# Mutating a minibinder against phosphomevalonate dehydratase

The binder covers a mostly helical surface of phosphomevalonate dehydratase, made up of three tyrosines, a stretch of isoleucines, alanines and serine, and a neighbouring patch of serines, valine and leucine.

Target sequence: MNVQVIVKGKTKGALLVSRNPINFLGGIDKKTGLVRDENHDLFGKSIANKILVFPFGVGSSVGAYTIYSLKYNKRAPLAMICLKADITTASGCAISNIPLVVVPKRDYESLKDGSKVSLDAIKGNIL

Starting minibinder, 90 residues: NYIKELAKKFNKLLKKYDKDHKKMDDGGDEETKLQRDFLKKIVKAFIKYYEKQIEKGKITEENIKEIAEQIYEEYKEIIEYFLKDIDKKQ

A model of the two together, with the target as the first chain:
Amino acid sequence: MNVQVIVKGKTKGALLVSRNPINFLGGIDKKTGLVRDENHDLFGKSIANKILVFPFGVGSSVGAYTIYSLKYNKRAPLAMICLKADITTASGCAISNIPLVVVPKRDYESLKDGSKVSLDAIKGNIL
Amino acid sequence: NYIKELAKKFNKLLKKYDKDHKKMDDGGDEETKLQRDFLKKIVKAFIKYYEKQIEKGKITEENIKEIAEQIYEEYKEIIEYFLKDIDKKQ
């Protein structure tokens, strides 16, 4: 599928798919990558070393620091796939060198949890 | 222009952060160093994000002012959060 590139990079890995927005400041442990929001569909799972799929980030722009800390602690996602690039997600990924792409809703809905994919956020495709 | 004025405002906030960390005897810890490194990088990332939003539409002087004010408030919120975290360590 063809994607809009927000932060360039290449990676491959397993998808971790969420239907819910992510509050990075309040919902993610910056040292482990564990989802600590009990009401989130990823609760109890770690986003570390996954290709994280979610609609968009919510909450404070301090969440960009959560993303930056995850990268420093080697617990960041390999990449992110979103419906839209909010300022927190986009800025956090940019300074952390985490590939970020935006996909249309139809393509977002076609992404299956646990599937292994190759993300090319330079040419703008997912295989 | 507004980019230079924005940079001056951000540098003022960064200096406030540095001053308050000097008052803390542990301003050299790993978390503080990471916060400071983040603060140096995030301003440019915010500016680039909004520049891309402007490229999709028309640019006006009022739009630039509104965006500069929004970026300043986002940065100020981050600084205030980090300063509150220092208080918790005491």
């Amino acid at each position: 599928m063809n994607v809009q590139v927000i932060v360039k990079g290449k990676t491959k890995g397993a998808l971790l798919v969420s239907r819910n927005p992510i509050n990075f400041l309040g919902g993610i442990d910056k040292k482990t990558g564990l989802v600590r929001d009990e009401n989130h569909d990823l609760f109890g799972k770690s986003i570390a070393n996954k290709i994280l799929v979610f609609p968009f980030g919510v909450g404070s722009s301090v969440g960009a620091y959560t993303i930056y800390s995850l990268k420093y602690n080697k617990r960041a996602p390999l990449a992110m796939i979103c419906l839209k690039a909010d300022i927190t997600t986009a800025s956090g990924c940019a300074i952390s060198n985490i590939p970020l792409v935006v996909v249309p809703k139809r393509d977002y809905e076609s992404l299956k949890d646990g599937s292994k994919v190759s993300l090319d956020a330079i040419k703008g495709n997912i295989l | 222009n507004y980019i230079k004025e924005l940079a001056k405002k951000f540098n003022k906030l960064l200096k406030k952060y540095d001053k308050d960390h000097k008052k803390m005897d542990d301003g050299g810890d790993e978390e503080t160093k990471l916060q400071r490194d983040f603060l140096k990088k995030i301003v440019k990332a915010f500016i680039k994000y909004y520049e891309k939003q402007i490229e999709k539409g028309k640019i006006t002087e009022e739009n630039i002012k509104e965006i500069a004010e929004q970026i300043y408030e986002e940065y100020k919120e981050i600084i205030e959060y980090f300063l509150k975290d220092i208080d918790k360590k005491q």

Binder helix 2 runs from target Y72, Y68 and Y65 past target I95 and S91 to target I87, while helix 3 covers target S60, S61 and V62. All structures and outcomes here are predictions, with no measured affinities behind them.

Each trial mutates the incumbent, the best design so far, and its mutations are carried forward only if they improve on it. Target residues are marked as such; all others are the binder's.

## Trial 1: L34A and F38Y

Problem: How do L34A and F38Y, both in helix 2, affect the starting design?

Solution: They are expected to reduce affinity. L34 lies against target Y65, Y68, S69 and Y72, and alanine reaches only the last. Y38 keeps the phenylalanine's contacts and adds a hydrogen bond to the target Y65 backbone, so lost leucine packing seems the likelier cause.

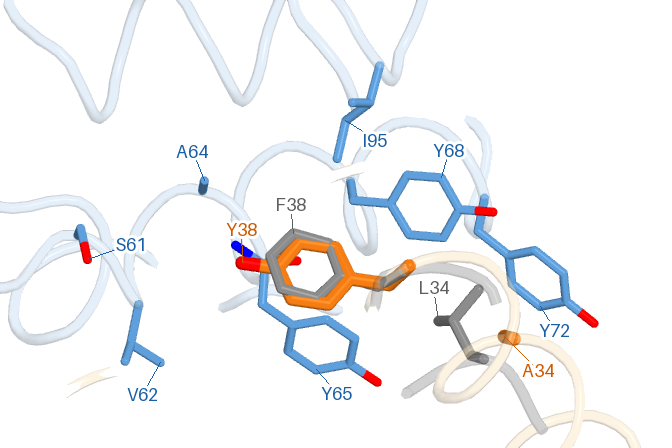
L34A and F38Y near target Y65, Y68 and Y72, with old side chains gray, new ones orange and target residues blue. In every panel, a dashed line is a polar contact in that particular model; a bond that most other predictions lack is treated as absent in the text.

## Trial 2: M24A and E74K

Problem: What follows from M24A in helix 1 and E74K in helix 3?

Solution: The pair is expected to enhance affinity, and the variant becomes the incumbent. Position 24 has no lasting target contact in either form. K74 loses the glutamate's hydrogen bond to target S61 but packs against both that serine and target I87. Lysine's long hydrocarbon stem may suit this spot, though neither mutation is tested alone.

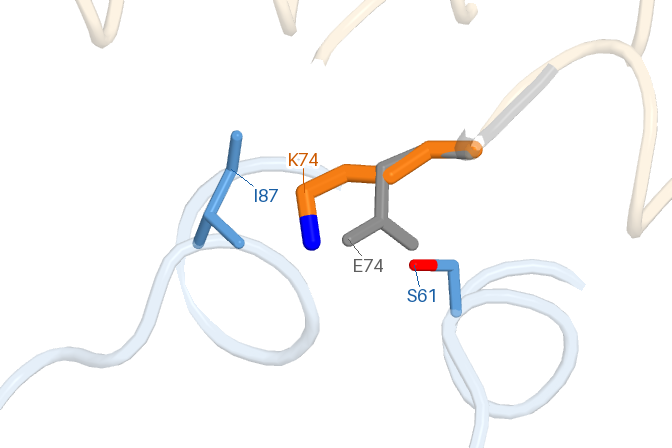
E74K beside target S61 and I87.

## Trial 3: F46L and F82M

Problem: What happens with F46L in helix 2 and F82M in helix 3?

Solution: The variant is inferior by the score. L46 keeps target I87 but loses target S91, while M82 still meets target Y65. Nearby, Y49 loses target A85, D86 and A90, suggesting that this end of helix 2 fits less closely.

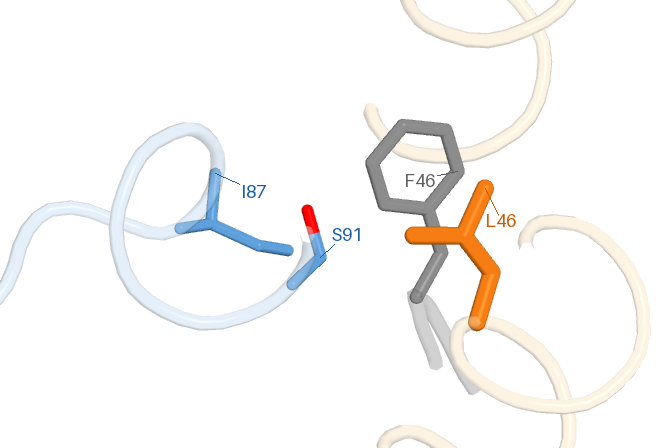
F46L beside target I87 and S91.

## Trial 4: D37R and I42N

Problem: Do D37R and I42N in helix 2 help or hurt?

Solution: They are predicted to be harmful. R37 only grazes target Y68, which loses its hydrogen bonds from D37 and K41. Position 42 switches from target S91 to target I95, probably a poor partner for a polar amide.

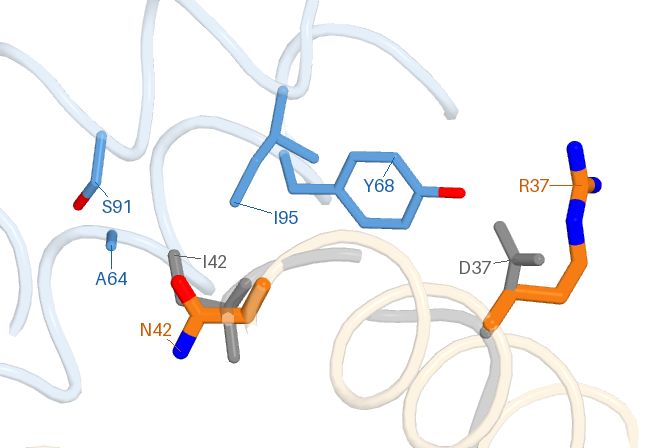
D37R and I42N with target Y68, S91 and I95.

## Trial 5: F38L and K41V

Problem: How does the design fare with F38L and K41V in helix 2?

Solution: It is far inferior by the score. In the incumbent, F38 nestles among target A64, Y65, Y68 and I95, and K41 covers the last two and hydrogen-bonds to target Y68. The variant cannot be placed reliably, so it is only an inference that shorter side chains underfill this site.

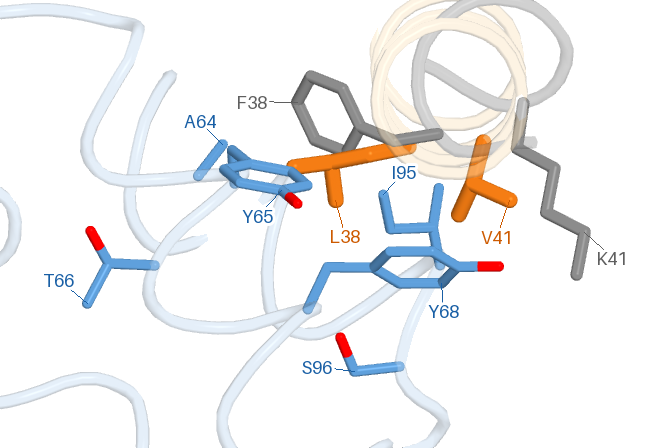
F38L and K41V laid onto the earlier design's pose, near target Y65, Y68 and I95.

## Trial 6: Y49L and E77R

Problem: What is the effect of Y49L in helix 2 with E77R in helix 3?

Solution: Affinity is expected to fall. L49 keeps target I87 and A90 and adds target S91, but gives up target D86 and a hydrogen bond to the target A85 backbone. R77 loses the glutamate's hydrogen bond to target S60 and merely skims the surface. Either mutation could be responsible.

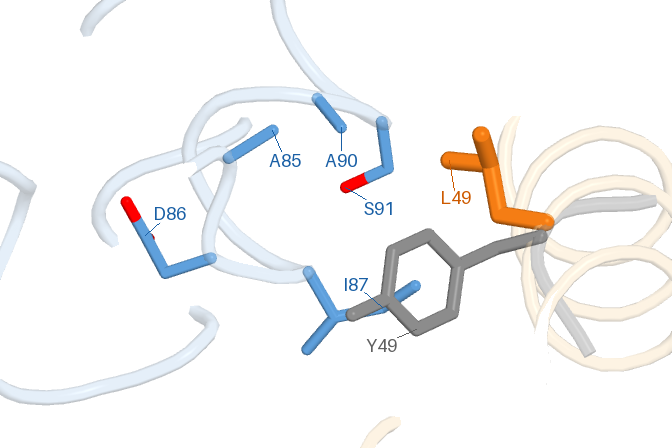
Y49L near target A85, D86, I87 and A90.

## Trial 7: K41R and K74E

Problem: Where do K41R in helix 2 and K74E in helix 3 leave the design?

Solution: It is inferior by the score. R41 reproduces the lysine's contacts with target Y68 and I95. The restored E74 contacts target S61 but not target I87, which supports, without proving, a preference for lysine at 74.

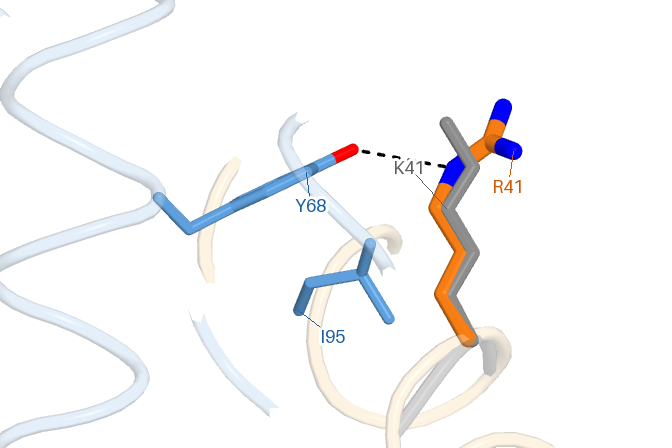
K41R beside target Y68 and I95.

## Trial 8: K56E and I78A

Problem: What comes of K56E in helix 2 and I78A in helix 3?

Solution: Together they are predicted to be harmful. K56 has only a glancing contact with target Q4 to lose. I78 rests on target S61 and V62, whereas alanine scarcely reaches the valine, making lost hydrophobic bulk the more plausible cause.

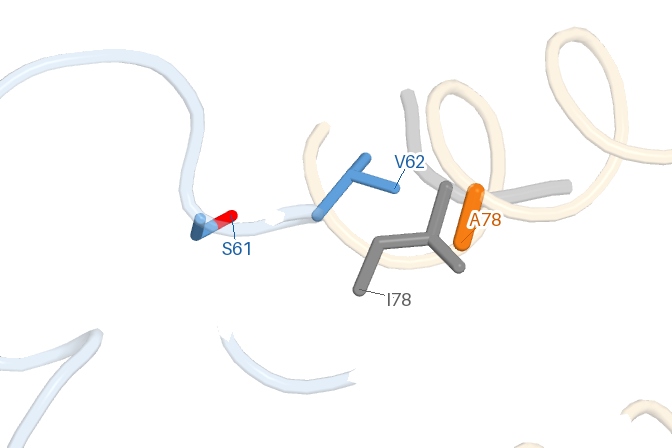
I78A beside target S61 and V62.

## Trial 9: Y49H and F82H

Problem: How do two histidines, Y49H in helix 2 and F82H in helix 3, perform?

Solution: They are expected to reduce affinity sharply. Neither holds a steady contact, so packing around target I87 and Y65 thins out, and Y81 also leaves target L25. Smaller, more polar rings appear to be poor substitutes here.

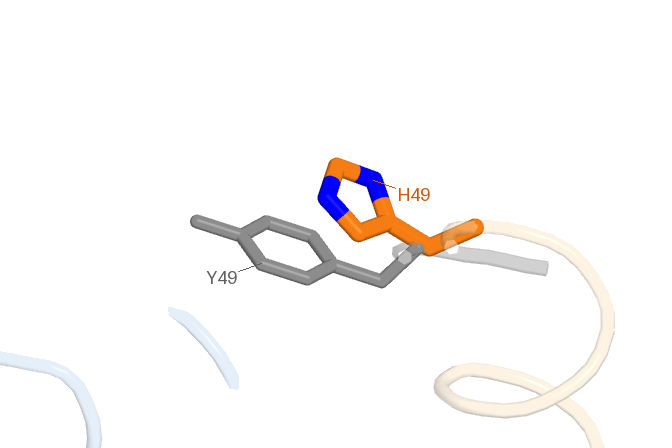
Y49H, with the old binder laid onto the new pose and no target residue close enough to draw.

## Trial 10: I42M and A45G

Problem: What do I42M and A45G do in helix 2?

Solution: They are predicted to be harmful. M42 trades target S91 for target I95, G45 loses target S91, and F46 comes away from target I87 and S91. Glycine has no side chain to pack and may also loosen the helix.

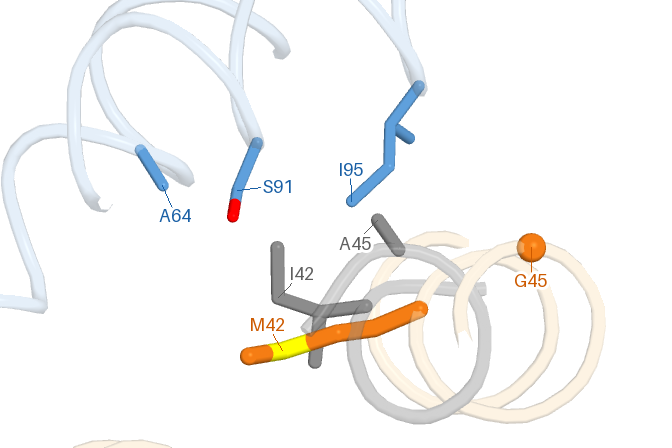
I42M and A45G near target A64, S91 and I95.

## Trial 11: F46V and F82L

Problem: How does a variant with F46V in helix 2 and F82L in helix 3 compare?

Solution: By the score, it is far inferior. V46 reaches neither target I87 nor target S91, while L82 retains target Y65. Valine is short and favors helices only weakly, which may outweigh a new hydrogen bond from Y75 to target S91.

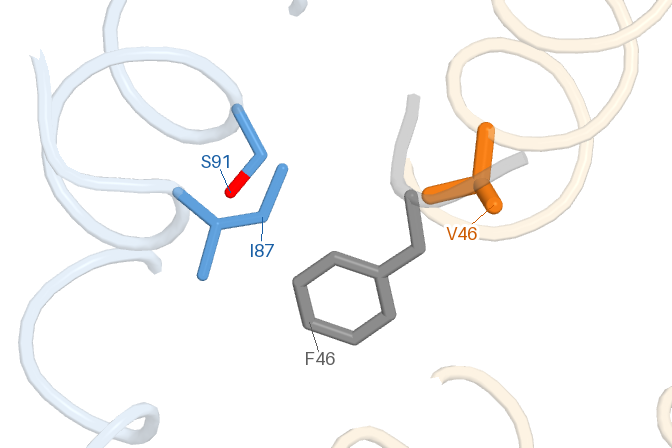
F46V with target I87 and S91.

## Trial 12: E77N and F82Y

Problem: What results from E77N and F82Y, both in helix 3?

Solution: A large drop in affinity is expected. The shorter N77 loses the hydrogen bond to target S60, although Y82 keeps target Y65 and adds target V62. Y49 and Y50 also shed contacts with target A85 to I87. These changes only partly explain so large an effect.

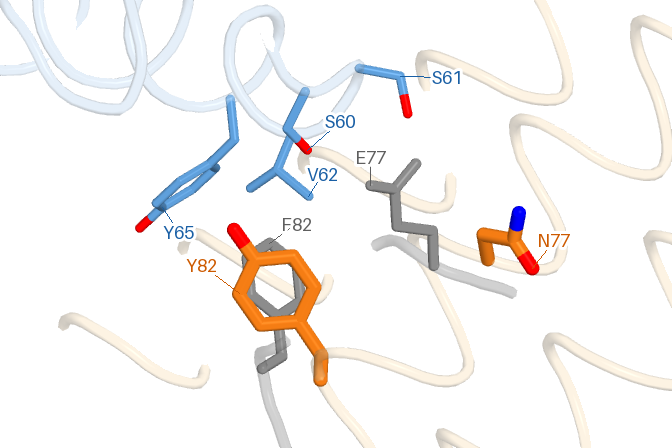
E77N and F82Y near target S60, V62 and Y65.

## Trial 13: E30R and F46Y

Problem: How does the design respond to E30R and F46Y in helix 2?

Solution: The pair is predicted to be harmless but no improvement, so the incumbent stays. Y46 packs against target I87 and S91 as phenylalanine does. R30 gives up the glutamate's hydrogen bond and packing with target Y72, which suggests that those contacts matter little.

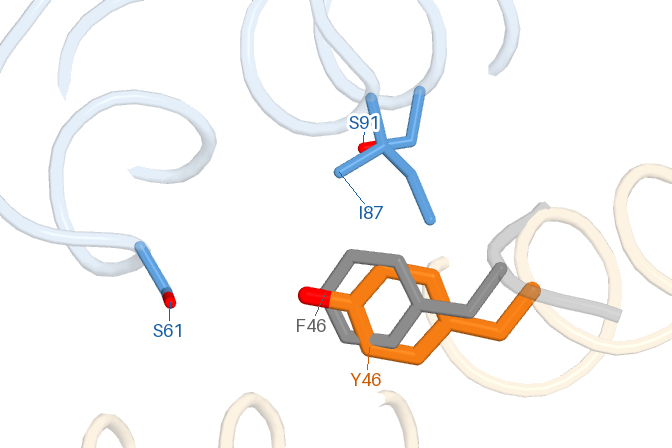
F46Y near target S61, I87 and S91.

## Trial 14: F38L and I42H

Problem: What happens when helix 2 carries F38L and I42H?

Solution: The combination is predicted to be very harmful. No trustworthy pose emerges, so new contacts cannot be read. Both variants containing F38L end this way, pointing to a need for the ring between target Y65 and Y68, although each carries a second mutation.

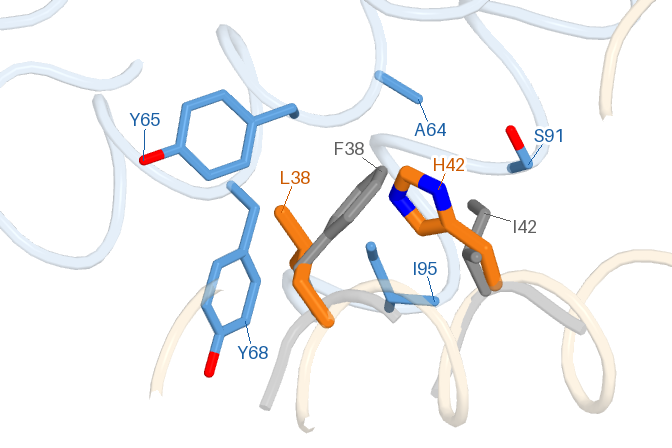
F38L and I42H near target Y65, Y68, S91 and I95.

## Trial 15: E30A and Y81D

Problem: What is the outcome of E30A in helix 2 with Y81D in helix 3?

Solution: They are expected to reduce affinity greatly. A30 loses target Y72, and D81 exchanges the tyrosine's packing against target L25 and V62 for a hydrogen bond to target S61. The binder shifts, pulling I42 and A45 off target S91. A small charged residue probably cannot replace a ring on that hydrophobic patch.

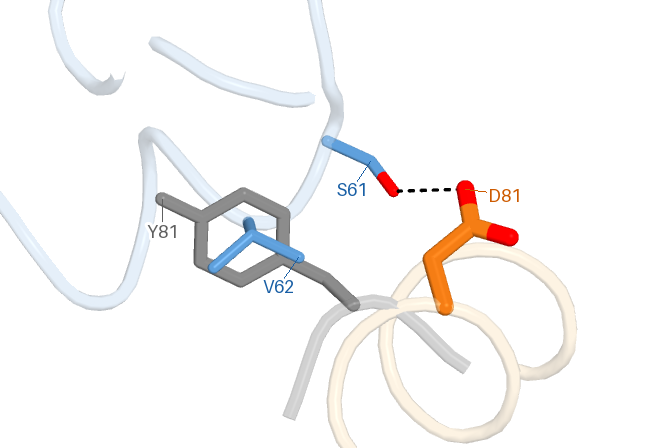
Y81D near target S61 and V62, with the old binder laid onto the new pose.

## Trial 16: D37A and A45F

Problem: What do D37A and A45F in helix 2 do to the design?

Solution: They are predicted to be helpful, and join M24A and E74K in the incumbent. Where A45 meets only target S91, F45 spans target A90, S91 and A94, whose small side chains plausibly leave room for a ring. A37 gives up the hydrogen bond to target Y68. Elsewhere, I42 gains target I95 and E77 bonds to target S61, while F46 and Y49 lose some contacts. The credit belongs to the pair.

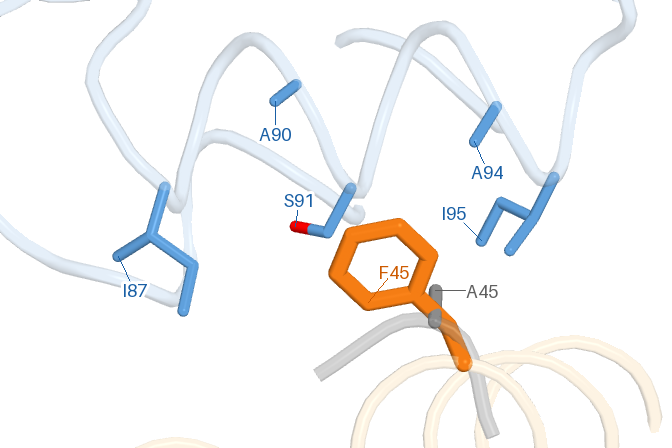
A45F beside target A90, S91 and A94.

## Trial 17: Q35V and E77A

Problem: Do Q35V in helix 2 and E77A in helix 3 help or hurt?

Solution: They are expected to reduce affinity. V35 preserves the glutamine's contact with target Y65. Alanine cannot replace the hydrogen bonds that E77 makes with target S60 and S61, which is the likelier cost.

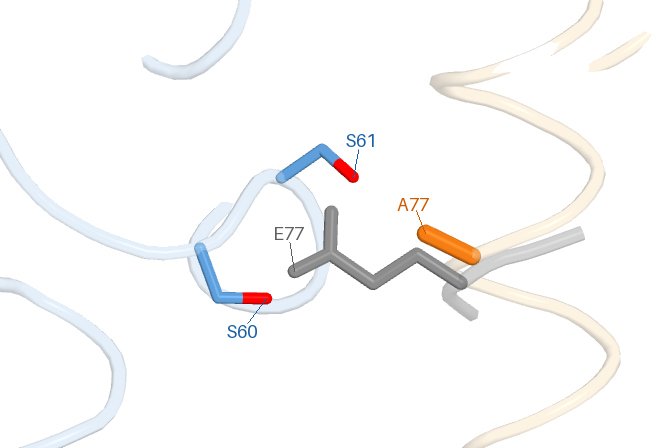
E77A beside target S60 and S61.

## Trial 18: K74R and Y81W

Problem: How do K74R and Y81W in helix 3 fare?

Solution: The result is inferior by the score. W81 keeps target L25 and V62. R74 retains target I87 and hydrogen-bonds to target S61 but no longer packs against it, and E77 loses part of its hold on the target serines. The bulkier residues may disturb this polar cluster.

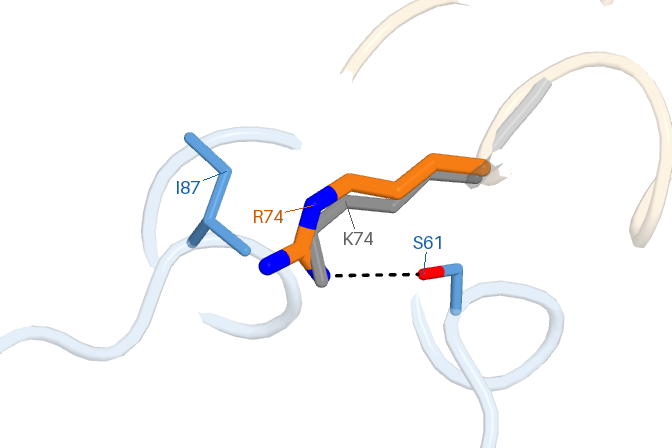
K74R beside target S61 and I87.

## What this target wants from a binder

The best design comes from trial 16 and carries M24A, D37A, A45F and E74K. It is far superior to the start by the score, and its interface is predicted with confidence.

Final sequence: NYIKELAKKFNKLLKKYDKDHKKADDGGDEETKLQRAFLKKIVKFFIKYYEKQIEKGKITEENIKEIAEQIYEKYKEIIEYFLKDIDKKQ

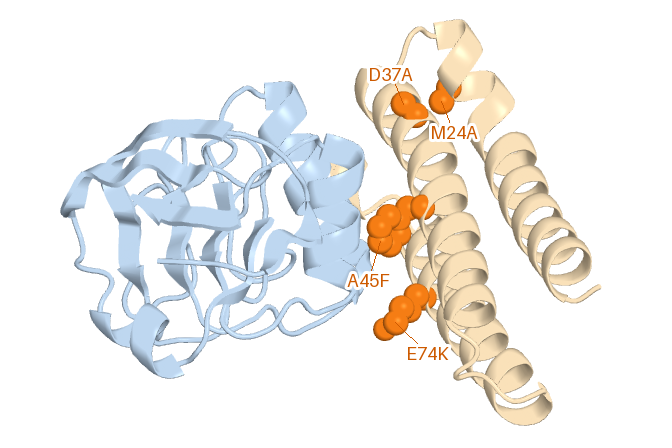
The final complex, with the target pale blue, the binder pale orange and side chains that differ from the start as orange spheres.

Because mutations come in pairs, preferences at single positions are inferences. On helix 2, the predictions favor a continuous packing face: leucine at 34 and phenylalanine at 38 against the target tyrosines, with lysine at 41 and isoleucine at 42 beside target I95. They also favor phenylalanine at 45 over target A90, S91 and A94, and, next to target I87, phenylalanine or tyrosine at 46 and tyrosine at 49.

On helix 3, they favor lysine at 74 across target S61 and I87, glutamate at 77 to accept hydrogen bonds from target S60 and S61, and I78, Y81 and F82 covering target L25, V62 and Y65. The hydrogen bonds from positions 30 and 37 appear dispensable.

The predictions disfavor shrinking the packing residues, putting small polar or charged groups on hydrophobic patches, placing glycine at 45 and replacing E77. Extra bulk is not favored everywhere, and looks most promising where small target side chains leave room for it.